The binder covers a mixed surface on its target, a gamma-glutamylcyclotransferase from Cytophagia. Two helical stretches and nearby loops present aromatic rings and a cluster of acidic side chains, beside strands bearing hydrophobic residues.

Target sequence: MMPAYLFTYGTLRREFSNSFAQQLRQKALWCGKASLTGQLYDLGQYPAAVFETAQTQLVHGEVWLLTDFGPTIALLDDYEGTNDPTPEYVRVLVPVHLKNGETLLCWAYQYNFSVSGLPLIAHGDYWRWKNE

The binder is a nanobody that meets this surface mainly through its three variable loops, CDR1, CDR2 and CDR3.

Starting design: QVQLQESGGGLVQAGGSLRLSCAASGSTFSIRETGWYRQAPGKEREFVAGILRGGTTDYADSVKGRFTISRDNDTVYLQMNSLKPEDTAVYYCAAYGGFGFISTGDNEYWGQGTQVTVSS

This is the structural model for those sequences.
């Protein structure tokens, strides 16, 4: 049985005018703030994370329970372009540490292109980076 | 940043067809979703059709079977067939470039709109 949890590290949520984002939002239950081991970079418009277990840096984000996993994750894969021939992001299963002390295996989108030359977000918090 | 330019609007008789185009420029690699919305005078803007980066489409019930959304590179099209007077509206192209299904708003882009008028 595949885990139904998603870890997100992207930009702040706003009320959505687009149909697909509204559909996705209705199928995700917020579980809490969390972090995982990795490095976070700024693409200018959105973040890029590389999940490395040998690193000491953290990527901060949130965990969501997908209430209708199969259809929901398929839609999200299509939204993120994971099914492209040379995808910008790939979906991987990674251990994530919730603020409450729990560790969960979560799906997350890892950046699949070179991070060379991208600004490193050393504190690992994309929302903080965008609001500084 | 992304700039959107709509074209293809105009006057057409009921039962006719129009094809709207939405050409995107700028940081278009970032676009995750492109959609068409419409607003008739005195009414709220409503969703018409949308297409995801990976090709999945969605349509408002009122246009299913008559309208087809498609994409060719950085241009998104709306083929509108069997047009009715109630399809009369300003049609807007919108694009969403955020990463993560919950991370939108800051990467939302809109065109200026193109008028579609369907006479009986």
């Amino acid at each position: 049985m595949m885990p139904a949890y998603l870890f997100t590290y992207g930009t702040l949520r706003r009320e959505f005018s687009n149909s697909f984002a509204q559909q996705l939002r209705q199928k995700a239950l917020w579980c809490g703030k969390a972090s995982l081991t990795g490095q976070l970079y700024d693409l200018g418009q959105y973040p890029a994370a590389v999940f490395e277990t040998a690193q000491t840096q953290l990527v901060h984000g949130e965990v969501w329970l997908l209430t209708d996993f199969g259809p929901t994750i398929a839609l999200l894969d299509d939204y993120e372009g994971t099914n492209d021939p040379t995808p910008e992001y790939v979906r991987v299963l990674v251990p994530v540490h919730l603020k409450n002390g729990e560790t969960l295996l979560c799906w997350a989108y890892q950046y699949n292109f070179s991070v060379s030359g991208l600004p490193l977000i050393a504190h690992g918090d994309y929302w903080r980076w965008k609001n500084e | 940043q992304v700039q959107l330019q709509e074209s293809g609007g105009g006057l057409v008789q009921a039962g006719g067809s129009l094809r709207l185009s939405c050409a995107a420029s700028g940081s278009t690699f970032s676009i995750r979703e492109t959609g068409w919305y419409r607003q008739a005078p005195g009414k709220e803007r409503e969703f018409v059709a949308g297409i995801l980066r990976g090709g999945t489409t969605d349509y408002a019930d009122s246009v299913k079977g008559r309208f087809t959304i498609s994409r060719d590179n950085d241009t998104v099209y709306l083929q509108m067939n069997s047009l009715k007077p109630e399809d009369t509206a300003v049609y807007y192209c919108a694009a969403y470039g955020g990463f993560g299904f919950i991370s939108t708003g800051d990467n939302e882009y809109w065109g200026q709109g193109t008028q579609v008028t369907v006479s009986s």

Numbering is sequential along each chain and follows no antibody scheme. All structures and binding effects here are model predictions, and experiments might show something different. Each variant carries mutations in the binder and is compared with the incumbent, the best design so far.

## Variant 1

Q: What happens when Arg53 in CDR2 changes to Gln and Phe99 in CDR3 to Glu?

A: The calculation strongly disfavors the pair and cannot place the variant reliably, so the starting design stays. There, Arg53 forms a salt bridge with target Asp84, while Phe99 sits among the target's Tyr9, Tyr46, Pro47, Glu80, Tyr89 and Tyr109. Putting a carboxylate in this largely aromatic pocket, beside another acid, is plausibly costly.

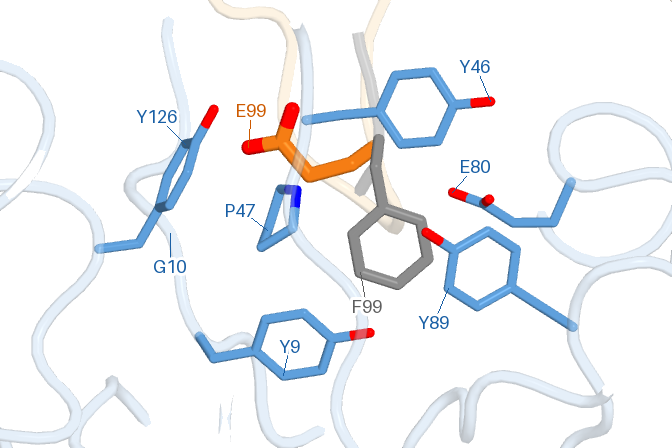
Phe99 to Glu is shown near target Tyr46, Glu80 and Tyr89, with the old side chain gray, the new one orange and target residues blue. Only one of the repeated predictions is pictured each time, with dashes for its possible hydrogen bonds; the discussion ignores those that don't recur across predictions.

## Variant 2

Q: How does CDR3 respond to Gly98 to Lys and Gly100 to Arg?

A: These mutations are predicted to weaken binding and are dropped. Lys98 bridges to target Glu80 and Glu88, and Arg100 replaces a backbone hydrogen bond to Glu80 with a salt bridge. But the pose shifts, and binder Arg32 loses its own bridge to Glu80. The new charges may compete for an acid that already has a partner.

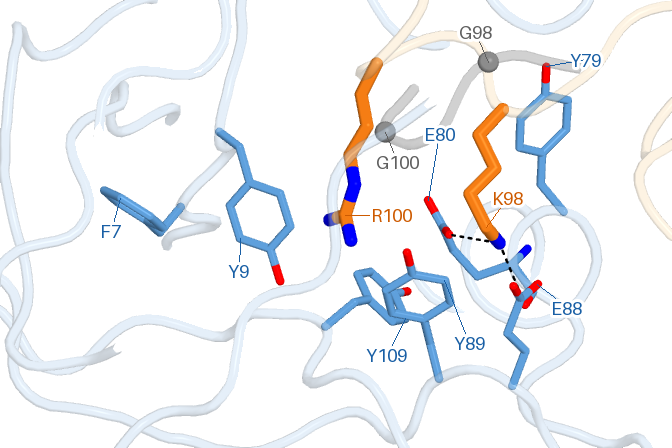
Gly98 to Lys and Gly100 to Arg are shown with target Tyr79, Glu80 and Glu88.

## Variant 3

Q: What about Ser30 to Arg in CDR1, with Gly100 to Ala in CDR3?

A: The combination is predicted to be beneficial and becomes the incumbent. Arg30 gives up serine's hydrogen bond to target Gln45 for one to Tyr46 and a salt bridge with Glu88. Ala100 keeps the backbone bond to target Glu80 and adds contact with Ala21 and Tyr79, suggesting room for a methyl group. Binder Glu33 also gains bonds to the target backbone at Ser19 and Phe20. Either mutation could account for the gain.

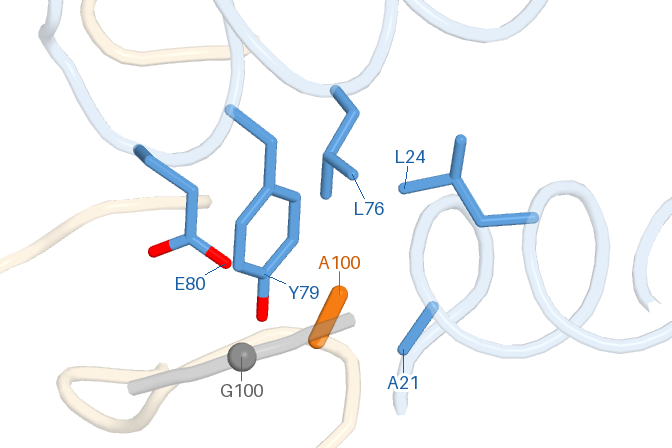
Gly100 to Ala is shown with target Ala21, Tyr79 and Glu80.

## Variant 4

Q: Where do Phe99 to Gly and Asn107 to Ile, both in CDR3, lead?

A: To a variant that the calculation disfavors. Gly99 only grazes target Tyr46, Glu80 and Tyr89, which the ring had pressed against. Ile107 lies against target Gln45 and Tyr46 but loses asparagine's hydrogen bond to the Gln45 backbone. The vacated pocket is a likely cost, and the incumbent stays.

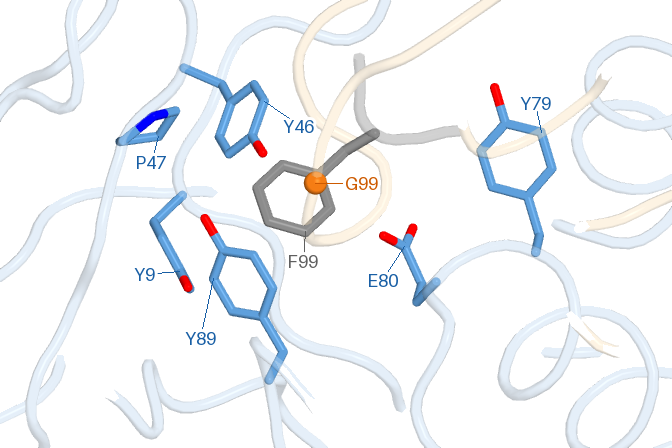
Phe99 to Gly is shown with target Tyr46, Pro47, Glu80 and Tyr89.

## Variant 5

Q: What follows from Gly54 to Gln and Gly55 to Asn in CDR2?

A: The predicted effect is deleterious, so neither is kept. Both glycines only brush target Asp78. Gln54 rests against it and hydrogen-bonds to Asp84, while Asn55 finds no lasting partner. Meanwhile binder Thr56 loses its backbone bond to Asp78, and binder Arg32 its bridge to Glu80. Replacing both glycines may strain the turn.

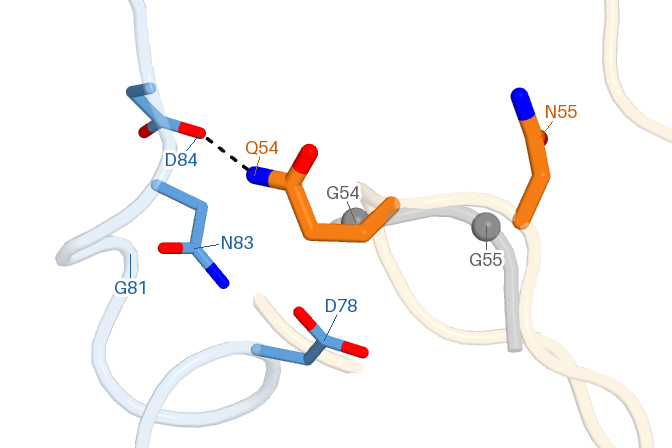
Gly54 to Gln and Gly55 to Asn are shown with target Asp78, Asn83 and Asp84.

## Variant 6

Q: How does the design fare with Arg32 to Asn in CDR1 and Gly97 to Glu in CDR3?

A: Binding is predicted to weaken greatly, and the incumbent holds. Arg32 lies along target Tyr79 and bridges to both Glu80 and Glu88, whereas Asn32 only bonds to the Tyr79 backbone. Glu97 makes no stable contact where glycine skimmed target Tyr46. Removing a positive charge while adding a negative one probably suits this acidic region poorly.

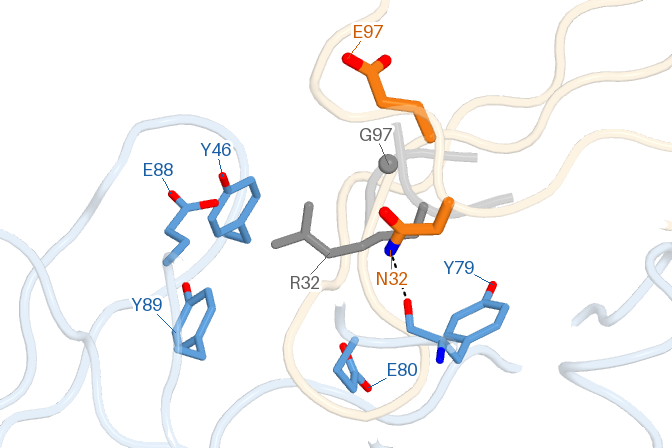
Arg32 to Asn and Gly97 to Glu are shown with target Tyr46, Tyr79, Glu80 and Glu88.

## Variant 7

Q: What do Phe99 to Met and Phe101 to Leu do in CDR3?

A: Together they are predicted to be harmful and are set aside. Met99 retains the ring's contacts and adds target Tyr9. Phe101, however, occupies a second pocket, made of target Leu6, Thr8, Leu24, Arg25, Ala28, Trp64 and Leu76, and Leu101 reaches only Leu12, Leu24 and Arg25. Poorer filling of that pocket seems the likelier cause.

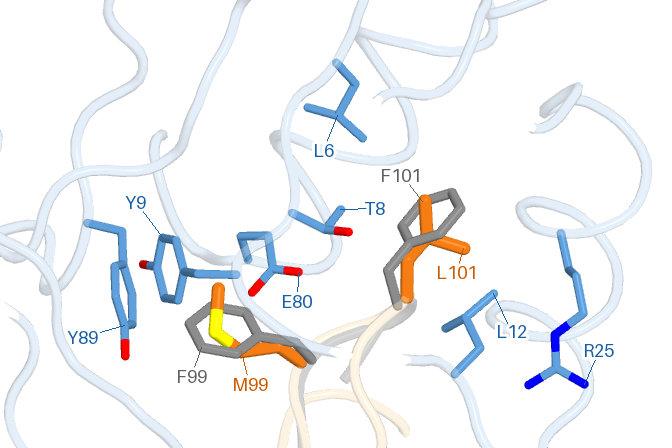
Phe99 to Met and Phe101 to Leu are shown with target Leu6, Tyr9, Leu12 and Arg25.

## Variant 8

Q: And Arg30 to Glu in CDR1, alongside Ala100 to Ser in CDR3?

A: This pair is heavily disfavored by the calculation. Glu30 touches target Gln45 and Tyr46 but loses the bridge to Glu88, which it may now repel. Ser100 adds a hydrogen bond to target Glu80 but no longer meets Ala21. Binder Glu33 also loses its bonds to the target backbone. The incumbent keeps Arg30 and Ala100.

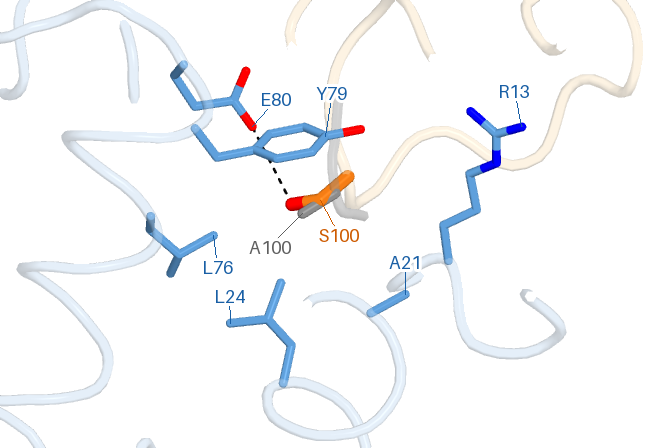
Ala100 to Ser is shown with target Ala21, Tyr79 and Glu80.

## Variant 9

Q: What comes of Leu52 to Ala and Gly54 to Glu in CDR2?

A: A large predicted weakening of binding, with no trustworthy placement, so both are discarded. In the incumbent, Leu52 nestles against target Phe20, Asp78 and Tyr79. Alanine would probably leave a gap there, while Glu54 would bring a negative charge close to Asp78.

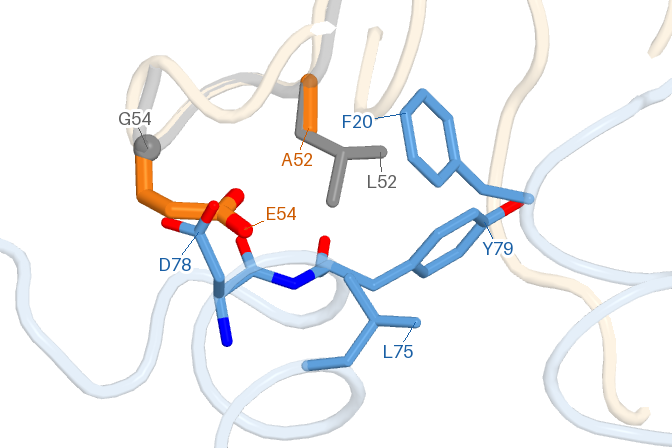
Leu52 to Ala and Gly54 to Glu are laid onto the incumbent's pose near target Phe20, Asp78 and Tyr79.

## Variant 10

Q: How do Arg30 to Lys in CDR1 and Gly54 to Asn in CDR2 compare with the incumbent?

A: They are predicted to be very harmful and are not kept. The variant's position on the target is uncertain. Lysine preserves the charge but might not reproduce arginine's bonds to target Tyr46 and Glu88, and Asn54 might disturb the turn beside Asp78. The contacts do not explain so large a drop.

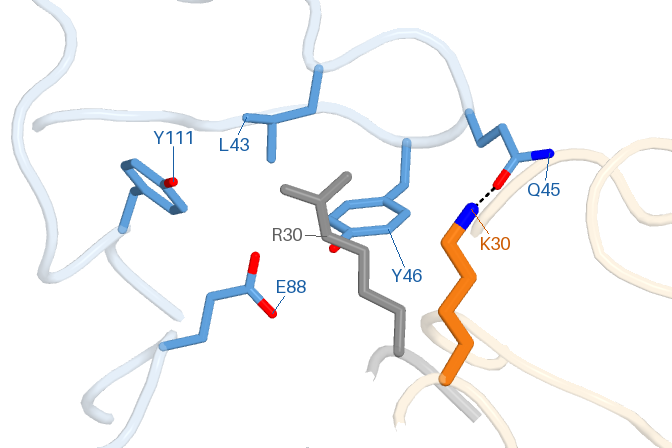
Arg30 to Lys is shown near target Gln45, Tyr46 and Glu88.

## Variant 11

Q: What is the effect of Ile51 to Phe in CDR2, with Ser103 to Tyr and Tyr109 to Phe in CDR3?

A: The calculation strongly disfavors the trio and finds no dependable binding arrangement. In the incumbent, which stays, Ile51 hardly reaches target Phe20, Ser103 sits against Arg13, and Tyr109 hydrogen-bonds to Gln45. New rings at 51 and 103 could crowd their surroundings, and Phe109 lacks the hydroxyl, but the cause is unresolved.

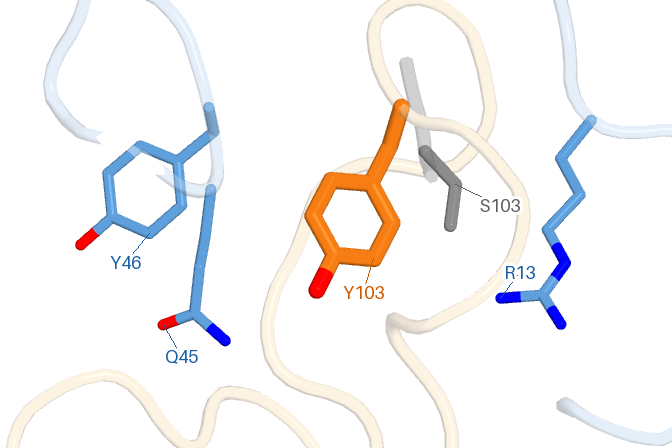
Ser103 to Tyr is laid onto the incumbent's pose with target Arg13, Gln45 and Tyr46.

## Variant 12

Q: What if Leu52 changes to His in CDR2, while Phe99 changes to Met and Asp106 to Asn in CDR3?

A: The set is predicted to be highly deleterious, yields no credible complex and is dropped. Met99 sat in its pocket in variant 7, and Asp106 only brushes target Gln45. Suspicion therefore falls on His52, a polar ring where leucine meets target Phe20 and Tyr79, though nothing isolates it.

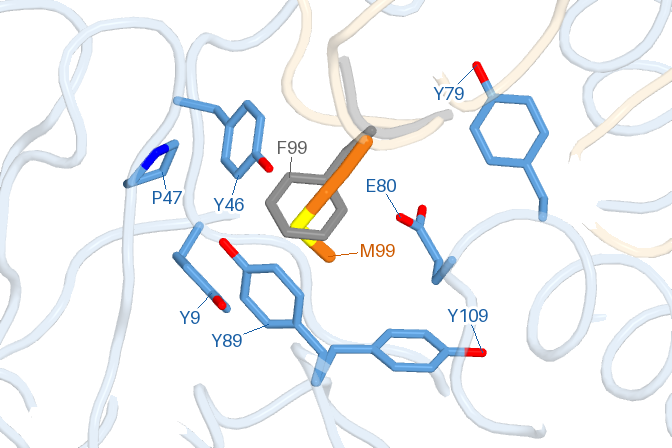
Phe99 to Met is shown near target Tyr46, Pro47, Glu80 and Tyr89.

## Variant 13

Q: How do Phe99 to Leu and Tyr109 to Arg play out in CDR3?

A: They are predicted to strengthen binding, and this variant takes over as incumbent. Leu99 keeps the contacts with target Tyr46, Pro47, Glu80 and Tyr89, so that pocket apparently needs no ring. Arg109 loses the hydrogen bond to target Gln45 and scarcely meets it. Binder Arg30 leaves target Tyr46 to lie against Glu88, and binder Ser103 gains contact with Phe16. These shifts do not clearly explain the gain.

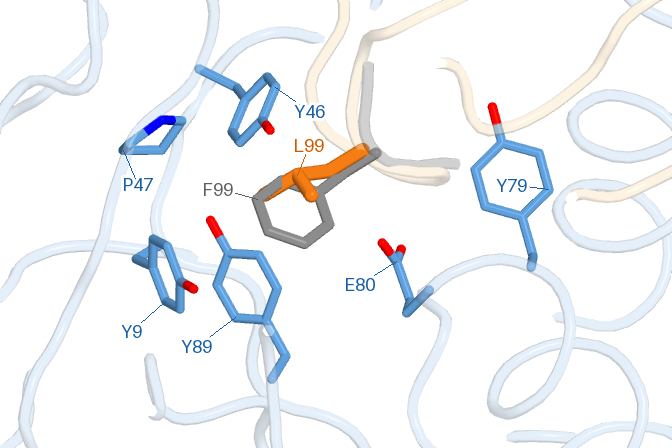
Phe99 to Leu is shown with target Tyr46, Pro47, Glu80 and Tyr89.

## Variant 14

Q: What results from Thr56 to Ser and Asp58 to Asn in CDR2?

A: The pair is predicted to be neutral, so the incumbent remains. Ser56 keeps threonine's hydrogen bonds to target Asp78 and its contact with Phe20. Asn58 still touches target Phe20 and bonds to Gln23, adding a bond to Ser19. Hydrogen bonding seems to matter more here than the methyl group or the charge.

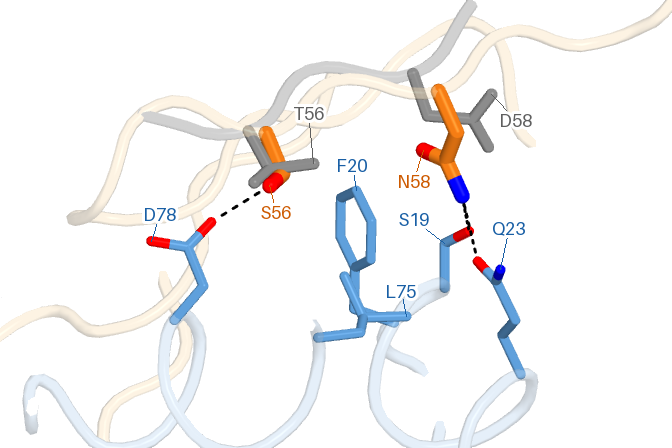
Thr56 to Ser and Asp58 to Asn are shown with target Ser19, Phe20, Gln23 and Asp78.

## Variant 15

Q: What about Arg53 to Asn and Gly54 to Arg in CDR2, plus Gly97 to Val in CDR3?

A: The calculation favors this variant, making it the incumbent. Asn53 surrenders the bridge to target Asp84, but Arg54 bridges to both Asp78 and Asp84 and bonds to the Asn83 backbone. A long, positive side chain may suit this spot as Gln, Glu and Asn did not. Val97 settles against target Gln45 and Tyr46, so the credit cannot be assigned to one mutation. The gain comes despite binder Arg30 losing its bridge to target Glu88.

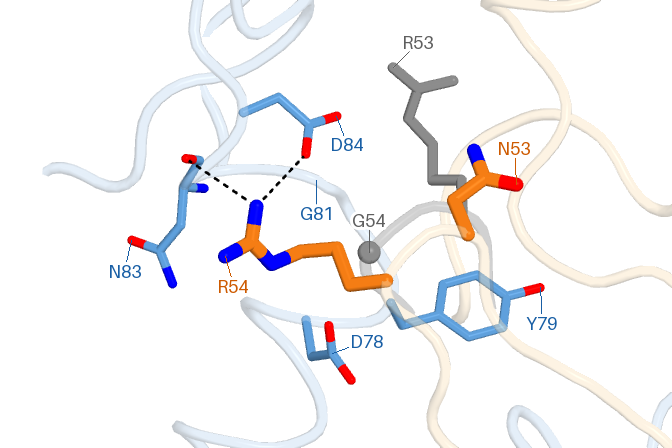
Arg53 to Asn and Gly54 to Arg are shown with target Asp78, Asn83 and Asp84.

## Variant 16

Q: How do Leu99 to Asn and Phe101 to Tyr affect CDR3?

A: Predicted binding weakens, and neither is kept. Asn99 hydrogen-bonds to target Glu80 but loses leucine's contacts with Tyr9 and Tyr89, while binder Arg32 loses its bridge to Glu80. Tyr101 meets only target Thr8 and Leu12, leaving most of phenylalanine's pocket. Both sites probably prefer nonpolar side chains.

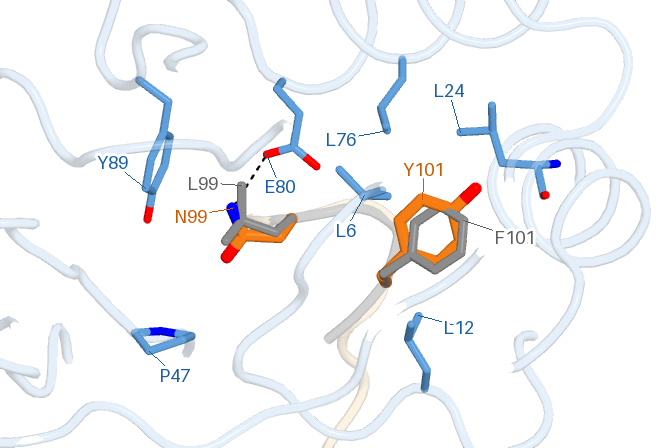
Leu99 to Asn and Phe101 to Tyr are shown with target Leu6, Leu12, Leu24, Glu80 and Tyr89.

## The resulting design

Variant 15 is the best overall, strongly favored over the start and with a confidently predicted interface. It carries Ser30 to Arg, Arg53 to Asn, Gly54 to Arg, Gly97 to Val, Phe99 to Leu, Gly100 to Ala and Tyr109 to Arg.

Final design: QVQLQESGGGLVQAGGSLRLSCAASGSTFRIRETGWYRQAPGKEREFVAGILNRGTTDYADSVKGRFTISRDNDTVYLQMNSLKPEDTAVYYCAAYVGLAFISTGDNERWGQGTQVTVSS

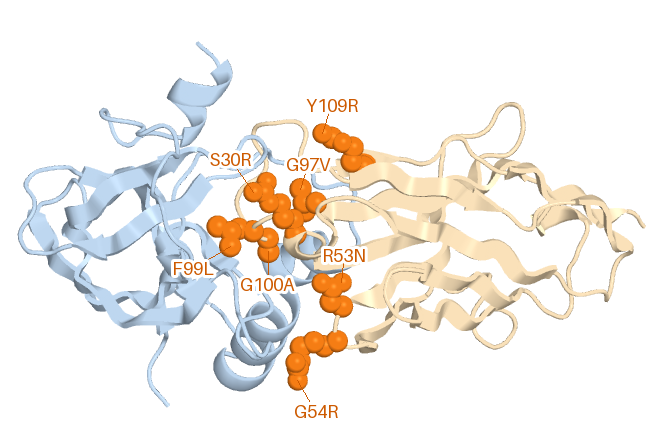
The whole final complex is shown with the target pale blue, the binder pale orange and the side chains that differ from the start as orange spheres.

## What this target wants

Because mutations always came in groups, preferences at single positions are inferences. The predictions favor nonpolar anchors on the binder: Phe101 in the pocket around target Leu24, Trp64 and Leu76, Leu99 by target Tyr9 and Tyr89, and Leu52 against target Phe20 and Tyr79. Smaller nonpolar residues accompany them, Val97 by target Tyr46 and Ala100 by Tyr79.

They also favor well-placed arginines: binder Arg32 for target Glu80 and Glu88, and binder Arg54 for target Asp78 and Asp84. Arg is the preferred residue at 30 too, though it ends up against target Tyr46, bonded to the Leu43 backbone, without a salt bridge. Binder positions 56 and 58 accept similar small hydrogen-bonding side chains.

The predictions argue against acids at binder positions 30, 54, 97 and 99, against shrinking the anchors to Gly or Ala or making them polar, against replacing Phe101, and against crowding target Glu80 with long positive side chains from 98 and 100.